Q: What are the starting sequences?

A: The target is an HTH hxlR-type domain-containing protein from Bacteroidota: MLTREGCPKNVLAIKDALEALEGKWKLLIMLSLSTGTKRFKEISKDINGITDKMLSKELKMLEENKLIKRDVFDTFPPTVEYSITKHGKSIEKVLDALYLWGLEHRKQVMQK

The binder is a nanobody, numbered sequentially along its chain: EVQLVESGGGLVQAGGSLRLSCVASGITSTLVWVAWYRQPPGNERDWVATILSWRTFYADSVKGRFTVSRDNAKNTLYLQMNSLEPEDTATYYCWDVMKLIWGQGTLVTVSS

Modelled complex:
Amino acid sequence: MLTREGCPKNVLAIKDALEALEGKWKLLIMLSLSTGTKRFKEISKDINGITDKMLSKELKMLEENKLIKRDVFDTFPPTVEYSITKHGKSIEKVLDALYLWGLEHRKQVMQK
Amino acid sequence: EVQLVESGGGLVQAGGSLRLSCVASGITSTLVWVAWYRQPPGNERDWVATILSWRTFYADSVKGRFTVSRDNAKNTLYLQMNSLEPEDTATYYCWDVMKLIWGQGTLVTVSS
Repeated sequence: MLTREGCPKNVLAIKDALEALEGKWKLLIMLSLSTGTKRFKEISKDINGITDKMLSKELKMLEENKLIKRDVFDTFPPTVEYSITKHGKSIEKVLDALYLWGLEHRKQVMQK
Repeated sequence: EVQLVESGGGLVQAGGSLRLSCVASGITSTLVWVAWYRQPPGNERDWVATILSWRTFYADSVKGRFTVSRDNAKNTLYLQMNSLEPEDTATYYCWDVMKLIWGQGTLVTVSS
């Protein structure tokens, strides 16, 4: 329908959402943190196949997008913890909708 | 190494109830995204229910009869099955979606 000139700002919002969650790891990391604050190794153990290099990269990106926060505590050695932010927690509504849509979609594809 | 172990299966009369358990062993600290499946004799595995930290979803065939719950302190998920029917006869599996781990299964037989 819309050219770039007639496109409301909200068309870009879908693109922004997809970019913030792109790849196979970001949603899984957020799901791991949905059960509580965790240290790096705890997140890594929740997710099959993620490397430390990839987890570090993805955590940095999620923090930059304000979906998680990283806290450093003055312990010896320093303790680093990750938690989902209030904004990050709002993704639960999106996942609910995707899950329900996916169930109905599967029924449509599997119709005999 | 992490394993999922289902228990609680057995023989029950139609209309009866059973409660299945899924326990994670090993170094896994959290059950985050887990699903229950069942495999009727001679058939493919069918999805039964999914549990996330904030939400559960059920297959239409079990809604109102089956309930999933979790006990995080025991790292255990439960499947409460009420009003059992012969069509519920199957081997029941739990599946940790993030860790890509199936349990070994527990057999439920519902006699008429």

All structures and binding outcomes here come from computational prediction, not measurement.

Q: Where does the nanobody sit?

A: On a mostly helical surface. Its CDR1 and CDR3 loops cover target Leu28, Leu31, Ser32 and the region from Lys45 to Asn48. CDR2 reaches target Ser34, Asp96, Tyr99 and Leu100.

Q: The first trial changes serine 29 to threonine in CDR1, serine 53 to arginine in CDR2 and leucine 100 to glycine in CDR3. What happens?

A: The predicted effect is negative, so the starting design remains the baseline. Arg53 loses serine's hydrogen bond to target Ser34, and Gly100 gives up packing against target Asn48. Either loss could matter.

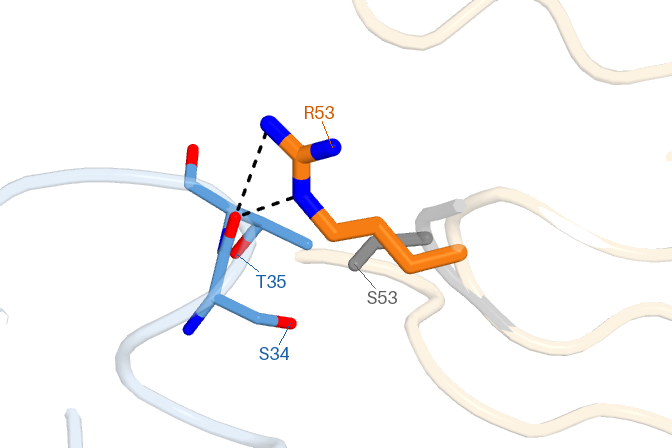
Serine 53 to arginine near target Ser34 and Thr35, with old side chains gray, new ones orange and target residues blue. The close-ups each come from a single predicted structure, whose polar contacts are dashed; the text goes by what most predictions agree on, which may be fewer bonds.

Q: What about valine 32 to isoleucine in CDR1, with leucine 52 to phenylalanine, serine 53 to proline and phenylalanine 57 to tyrosine in CDR2?

A: This outperforms in silico and becomes the baseline. The longer Ile32 additionally reaches target Asp46, while Phe52 packs against target Leu31 and Tyr99, where leucine only grazed Leu31. Pro53 trades the Ser34 hydrogen bond for packing on target Thr35, and Tyr57 hydrogen-bonds to target Asp96. Fuller packing plausibly contributes.

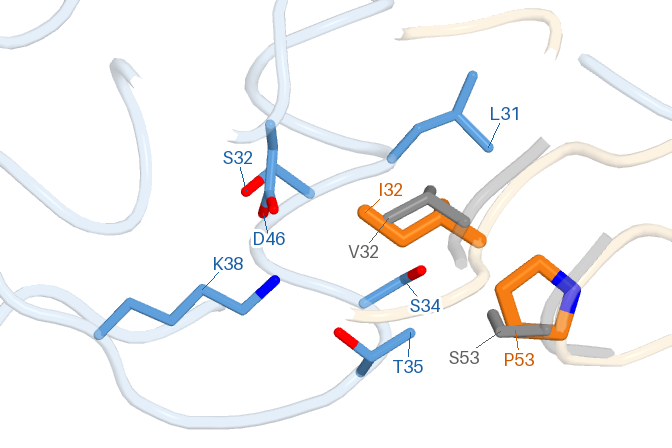
Valine 32 to isoleucine and serine 53 to proline, with target Leu31, Ser34, Thr35 and Asp46.

Q: And threonine 30 to serine, tryptophan 33 to phenylalanine and phenylalanine 52 to threonine?

A: The predicted effect is neutral, and the baseline stays. Ser30 and Thr52 lose their target contacts, but Phe33, in CDR1, now lies against target Leu31 and Tyr99, perhaps standing in for the missing ring at 52.

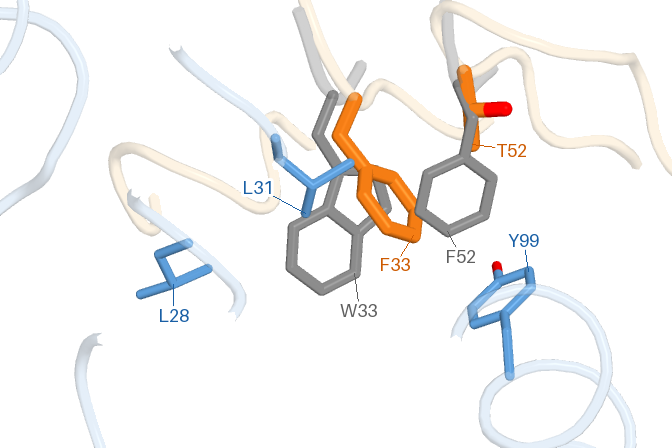
Tryptophan 33 to phenylalanine and phenylalanine 52 to threonine, with target Leu28, Leu31 and Tyr99.

Q: How do isoleucine 32 to asparagine, tryptophan 33 to threonine and phenylalanine 52 to leucine fare?

A: They are predicted to diminish binding sharply and are dropped. Asn32 hydrogen-bonds to target Thr35 and Asp46, but all three positions stop packing against target Leu31. Polar bonds seem a poor substitute for covering that hydrophobic side chain.

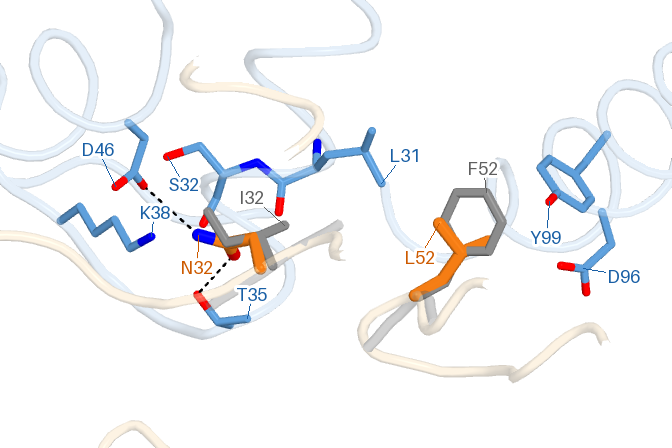
Isoleucine 32 to asparagine and phenylalanine 52 to leucine, with target Leu31, Thr35, Asp46 and Tyr99.

Q: Next come tryptophan 33 to alanine, tyrosine 57 to leucine and, in CDR3, valine 97 to isoleucine.

A: The predicted effect is positive, and all three enter the baseline. Ala33 sheds tryptophan's packing, Leu57 loses the hydrogen bond to target Asp96, and Ile97 only brushes the target. However, the binder's framework Trp47 gains contact with target Tyr99, Leu100 and Leu103. Smaller side chains may let the framework settle closer.

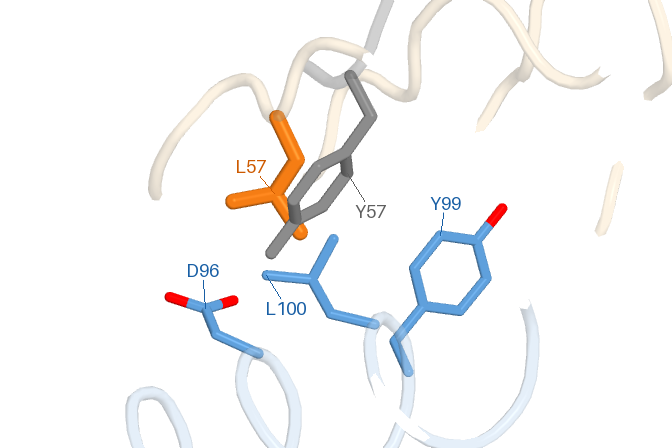
Tyrosine 57 to leucine, with target Asp96, Tyr99 and Leu100.

Q: What follows from phenylalanine 52 to serine, tryptophan 54 to lysine and lysine 99 to threonine?

A: The design underperforms badly in silico, with no reliable placement, and is discarded. In the baseline, CDR2's Trp54 lies across target Leu31, Ser34, Glu92 and Leu95 and hydrogen-bonds to Asp96, while CDR3's Lys99 bonds to the backbone of target Lys45. Removing both aromatic rings probably costs much buried surface.

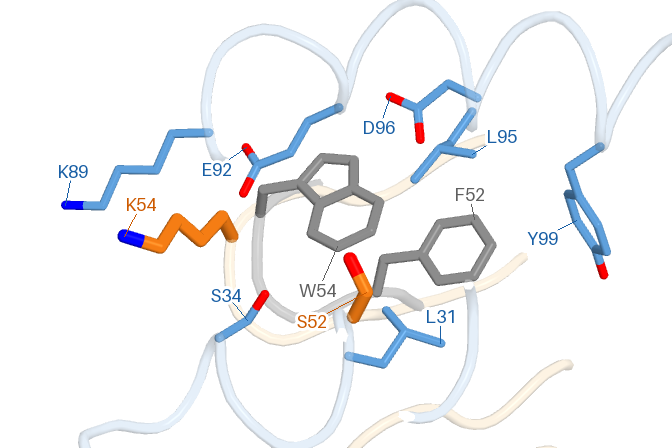
Tryptophan 54 to lysine and phenylalanine 52 to serine, with target Leu31, Leu95, Asp96 and Tyr99.

Q: Suppose CDR2 takes threonine 50 to leucine, proline 53 to lysine, arginine 55 to tyrosine and leucine 57 to isoleucine?

A: The predicted effect is strongly negative, so the baseline holds. Leucine cannot make Thr50's hydrogen bond to target Tyr99, nor tyrosine Arg55's salt bridge to target Asp96. The docking is too uncertain to show what matters.

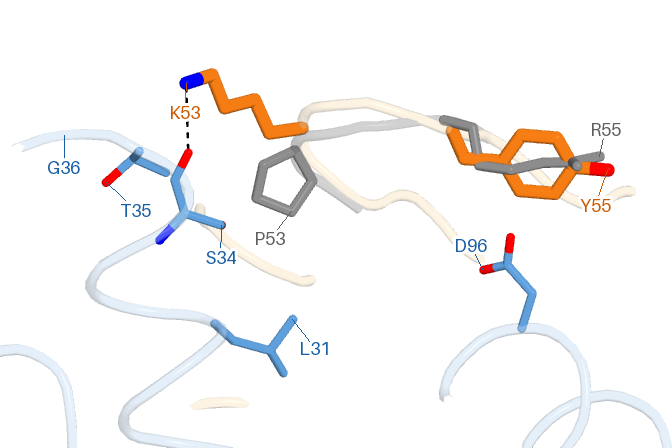
Proline 53 to lysine and arginine 55 to tyrosine, with target Ser34, Thr35 and Asp96.

Q: And threonine 28 to asparagine, arginine 55 to glycine and leucine 100 to glutamate?

A: These are predicted to boost binding and join the baseline. Asn28, in CDR1, packs against target Lys45, where threonine had no stable contact. Gly55 gives up the salt bridge, which thus appears dispensable, and Glu100, like the leucine, hardly meets the target. The contacts explain the gain only partly.

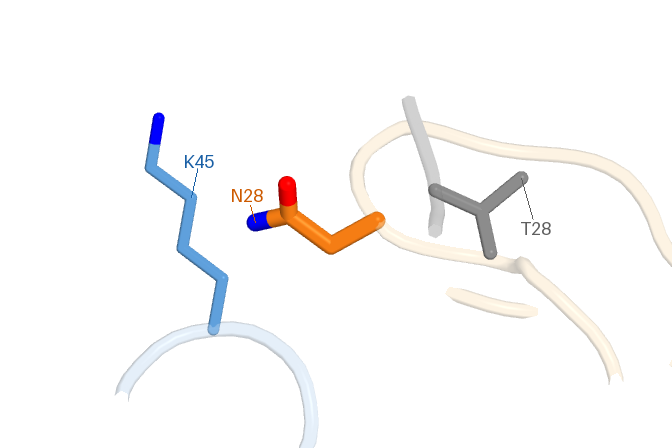
Threonine 28 to asparagine beside target Lys45.

Q: What about asparagine 28 to threonine, isoleucine 32 to proline and threonine 50 to phenylalanine?

A: This underperforms heavily in silico and is set aside. Thr28 lets go of target Lys45, Pro32 retains only target Ser32, and Phe50 cannot hydrogen-bond to target Tyr99. Binder Met98 also loses its backbone bond to target Asn48, suggesting a wider shift.

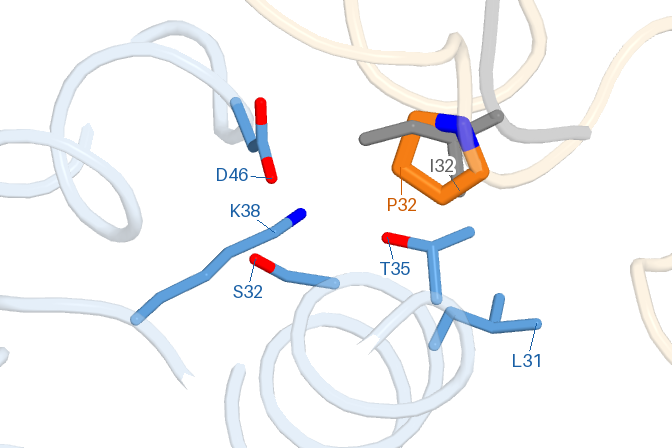
Isoleucine 32 to proline, with target Leu31, Ser32, Thr35 and Asp46.

Q: Then alanine 35 to serine, threonine 50 to leucine, leucine 57 to proline and methionine 98 to glutamine?

A: A large negative effect is predicted, leaving the baseline in place. CDR1's Ser35 gains a hydrogen bond to target Tyr99 as Leu50 loses one. Pro57 keeps only target Leu100. In CDR3, Gln98 bonds to target Leu28's backbone but loses methionine's packing on Ser32 and Asp46. Thinner packing may outweigh the new bonds.

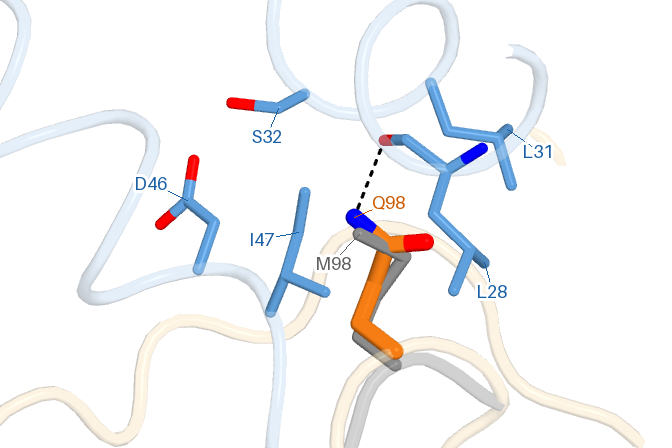
Methionine 98 to glutamine, with target Leu28, Leu31, Ser32 and Asp46.

Q: How about alanine 33 to leucine, threonine 50 to proline, proline 53 to methionine and leucine 57 to phenylalanine?

A: Predicted binding diminishes greatly, and none is kept. Ala33 and Pro53 sat against target Leu31, so larger replacements might crowd it, and proline could distort the strand at 50. With no dependable pose, both ideas are speculation.

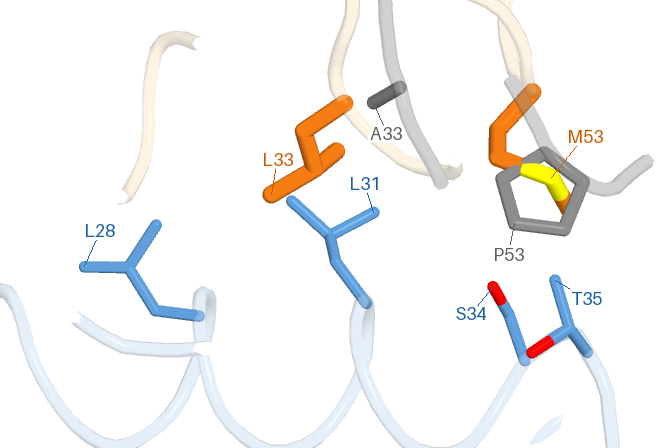
Proline 53 to methionine and alanine 33 to leucine, with target Leu31, Ser34 and Thr35.

Q: And asparagine 28 to glycine, phenylalanine 52 to serine, leucine 57 to isoleucine and isoleucine 97 to phenylalanine?

A: In silico, this underperforms by a wide margin and is dropped. Gly28 loses target Lys45, Ser52 scarcely reaches target Leu31, and Ile57 loses target Asp96. Phe97 packs against target Tyr99, but binder Trp54 shifts and loses its Asp96 bond, possibly for lack of support from Phe52.

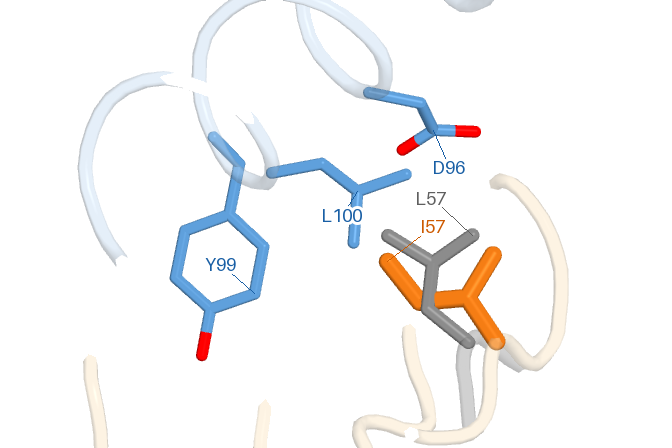
Leucine 57 to isoleucine, with target Asp96, Tyr99 and Leu100.

Q: What comes of phenylalanine 52 to leucine, leucine 57 to phenylalanine, methionine 98 to arginine and lysine 99 to tyrosine?

A: The predicted effect is severely negative, so the baseline stands. Arg98 bonds to target Asp46's backbone but abandons Leu28 and Leu31, a hydrophobic patch likely ill-suited to a charge. Binder Tyr99 loses the bond to target Lys45, and positions 52 and 57 both stop packing against the target's Tyr99.

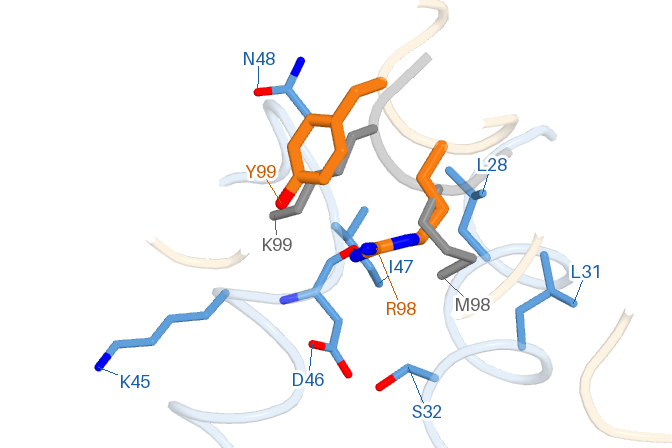
Methionine 98 to arginine and lysine 99 to tyrosine, with target Leu28, Leu31, Lys45 and Asp46.

Q: Now isoleucine 32 to tyrosine, threonine 50 to serine and leucine 57 to phenylalanine?

A: These are predicted to diminish binding markedly and are not retained. Ser50 preserves the bond to target Tyr99, though Phe57 loses contact there. Tyr32 hydrogen-bonds to target Lys38 and Asp46 but leaves Leu31, as does binder Phe52. Uncovering that leucine again looks costly.

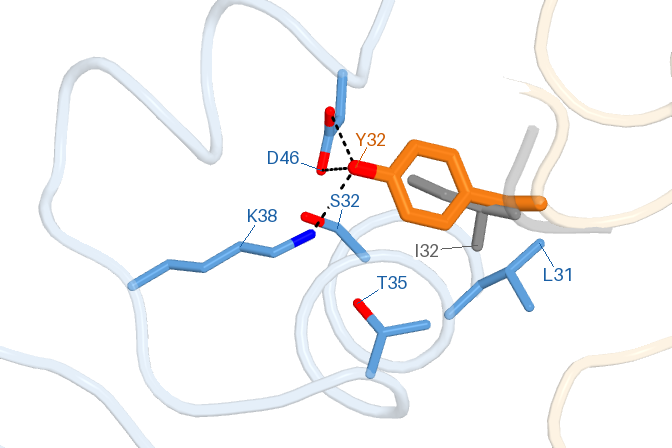
Isoleucine 32 to tyrosine, with target Leu31, Lys38 and Asp46.

Q: What of isoleucine 32 to valine, alanine 33 to tyrosine, alanine 35 to valine and tryptophan 54 to asparagine?

A: The design underperforms drastically in silico and is left behind. No trustworthy complex emerges, so the new contacts are unknown. Asparagine probably cannot replace Trp54's broad cover of target Leu31 and Leu95.

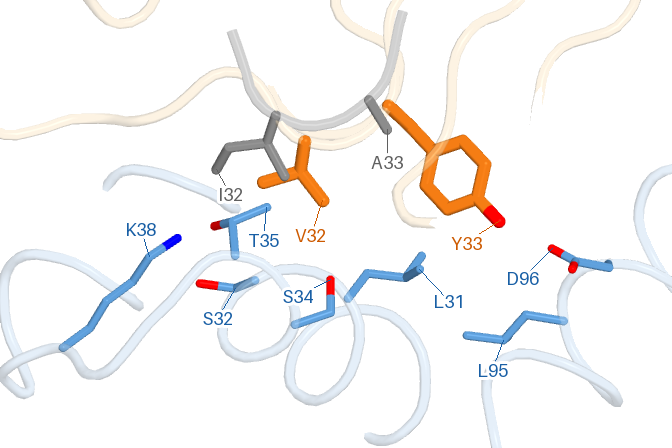
Isoleucine 32 to valine and alanine 33 to tyrosine, with target Leu31, Ser32 and Thr35.

Q: And phenylalanine 52 to histidine, leucine 57 to tyrosine and isoleucine 97 to valine?

A: The predicted effect is strongly negative, and the baseline is unchanged. His52 keeps target Leu31 and Tyr57 bonds to target Asp96, but all three positions lose touch with target Tyr99, a plausible cause.

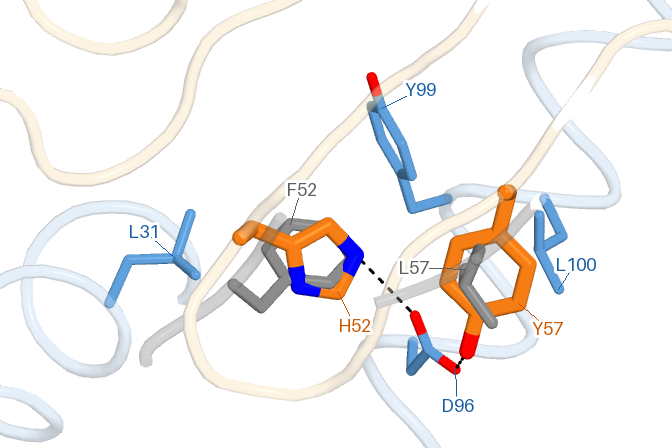
Leucine 57 to tyrosine and phenylalanine 52 to histidine, with target Leu31, Asp96 and Tyr99.

Q: How about threonine 50 to valine, leucine 57 to lysine and isoleucine 97 to proline?

A: This underperforms in silico and is not adopted. Val50 keeps its packing on target Tyr99 but lacks a hydroxyl to bond with it. Lys57 and Pro97 lose that tyrosine, and Lys57's new salt bridge to target Asp96 apparently does not compensate.

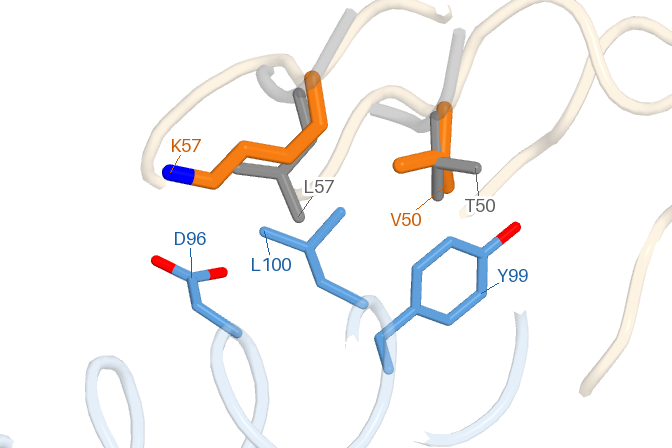
Leucine 57 to lysine and threonine 50 to valine, with target Asp96, Tyr99 and Leu100.

Q: Which design is best overall?

A: The baseline that gained Asn28, Gly55 and Glu100. It far outperforms the start in silico, with a confidently modelled interface: EVQLVESGGGLVQAGGSLRLSCVASGINSTLIAVAWYRQPPGNERDWVATIFPWGTLYADSVKGRFTVSRDNAKNTLYLQMNSLEPEDTATYYCWDIMKEIWGQGTLVTVSS

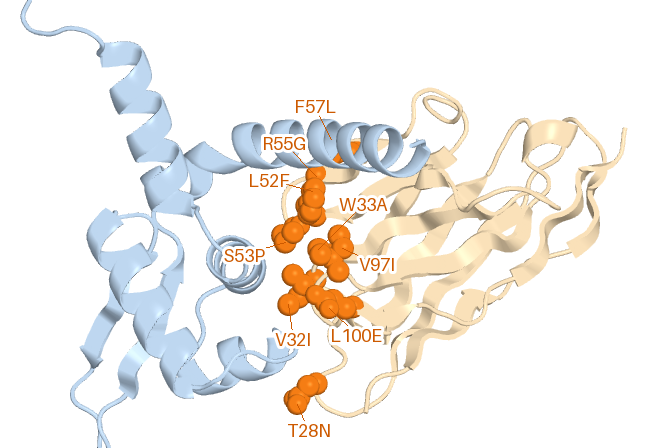
The final complex, with the target pale blue, the binder pale orange and side chains that differ from the start as orange spheres.

Q: What does this target want from a binder?

A: The predictions favor hydrophobic cover of target Leu31 and Tyr99, though edits always came in groups, so individual roles are inferred. On the binder, that means a branched aliphatic at 32, an aromatic at 52 or perhaps 33, tryptophan at 54 and methionine at 98. Compact Ala33, Pro53 and Leu57 accompany them, with Trp47 against the target's Tyr99 helix. Useful polar contacts appear to be Thr50's hydroxyl to target Tyr99, Trp54 to target Asp96, and CDR3's bonds to the backbone of target Lys45 and Asn48.

The predictions argue against replacing Trp54 with a polar residue, removing the hydroxyl at 50, or trading packing at 32, 57 or 98 for extra hydrogen bonds or charges.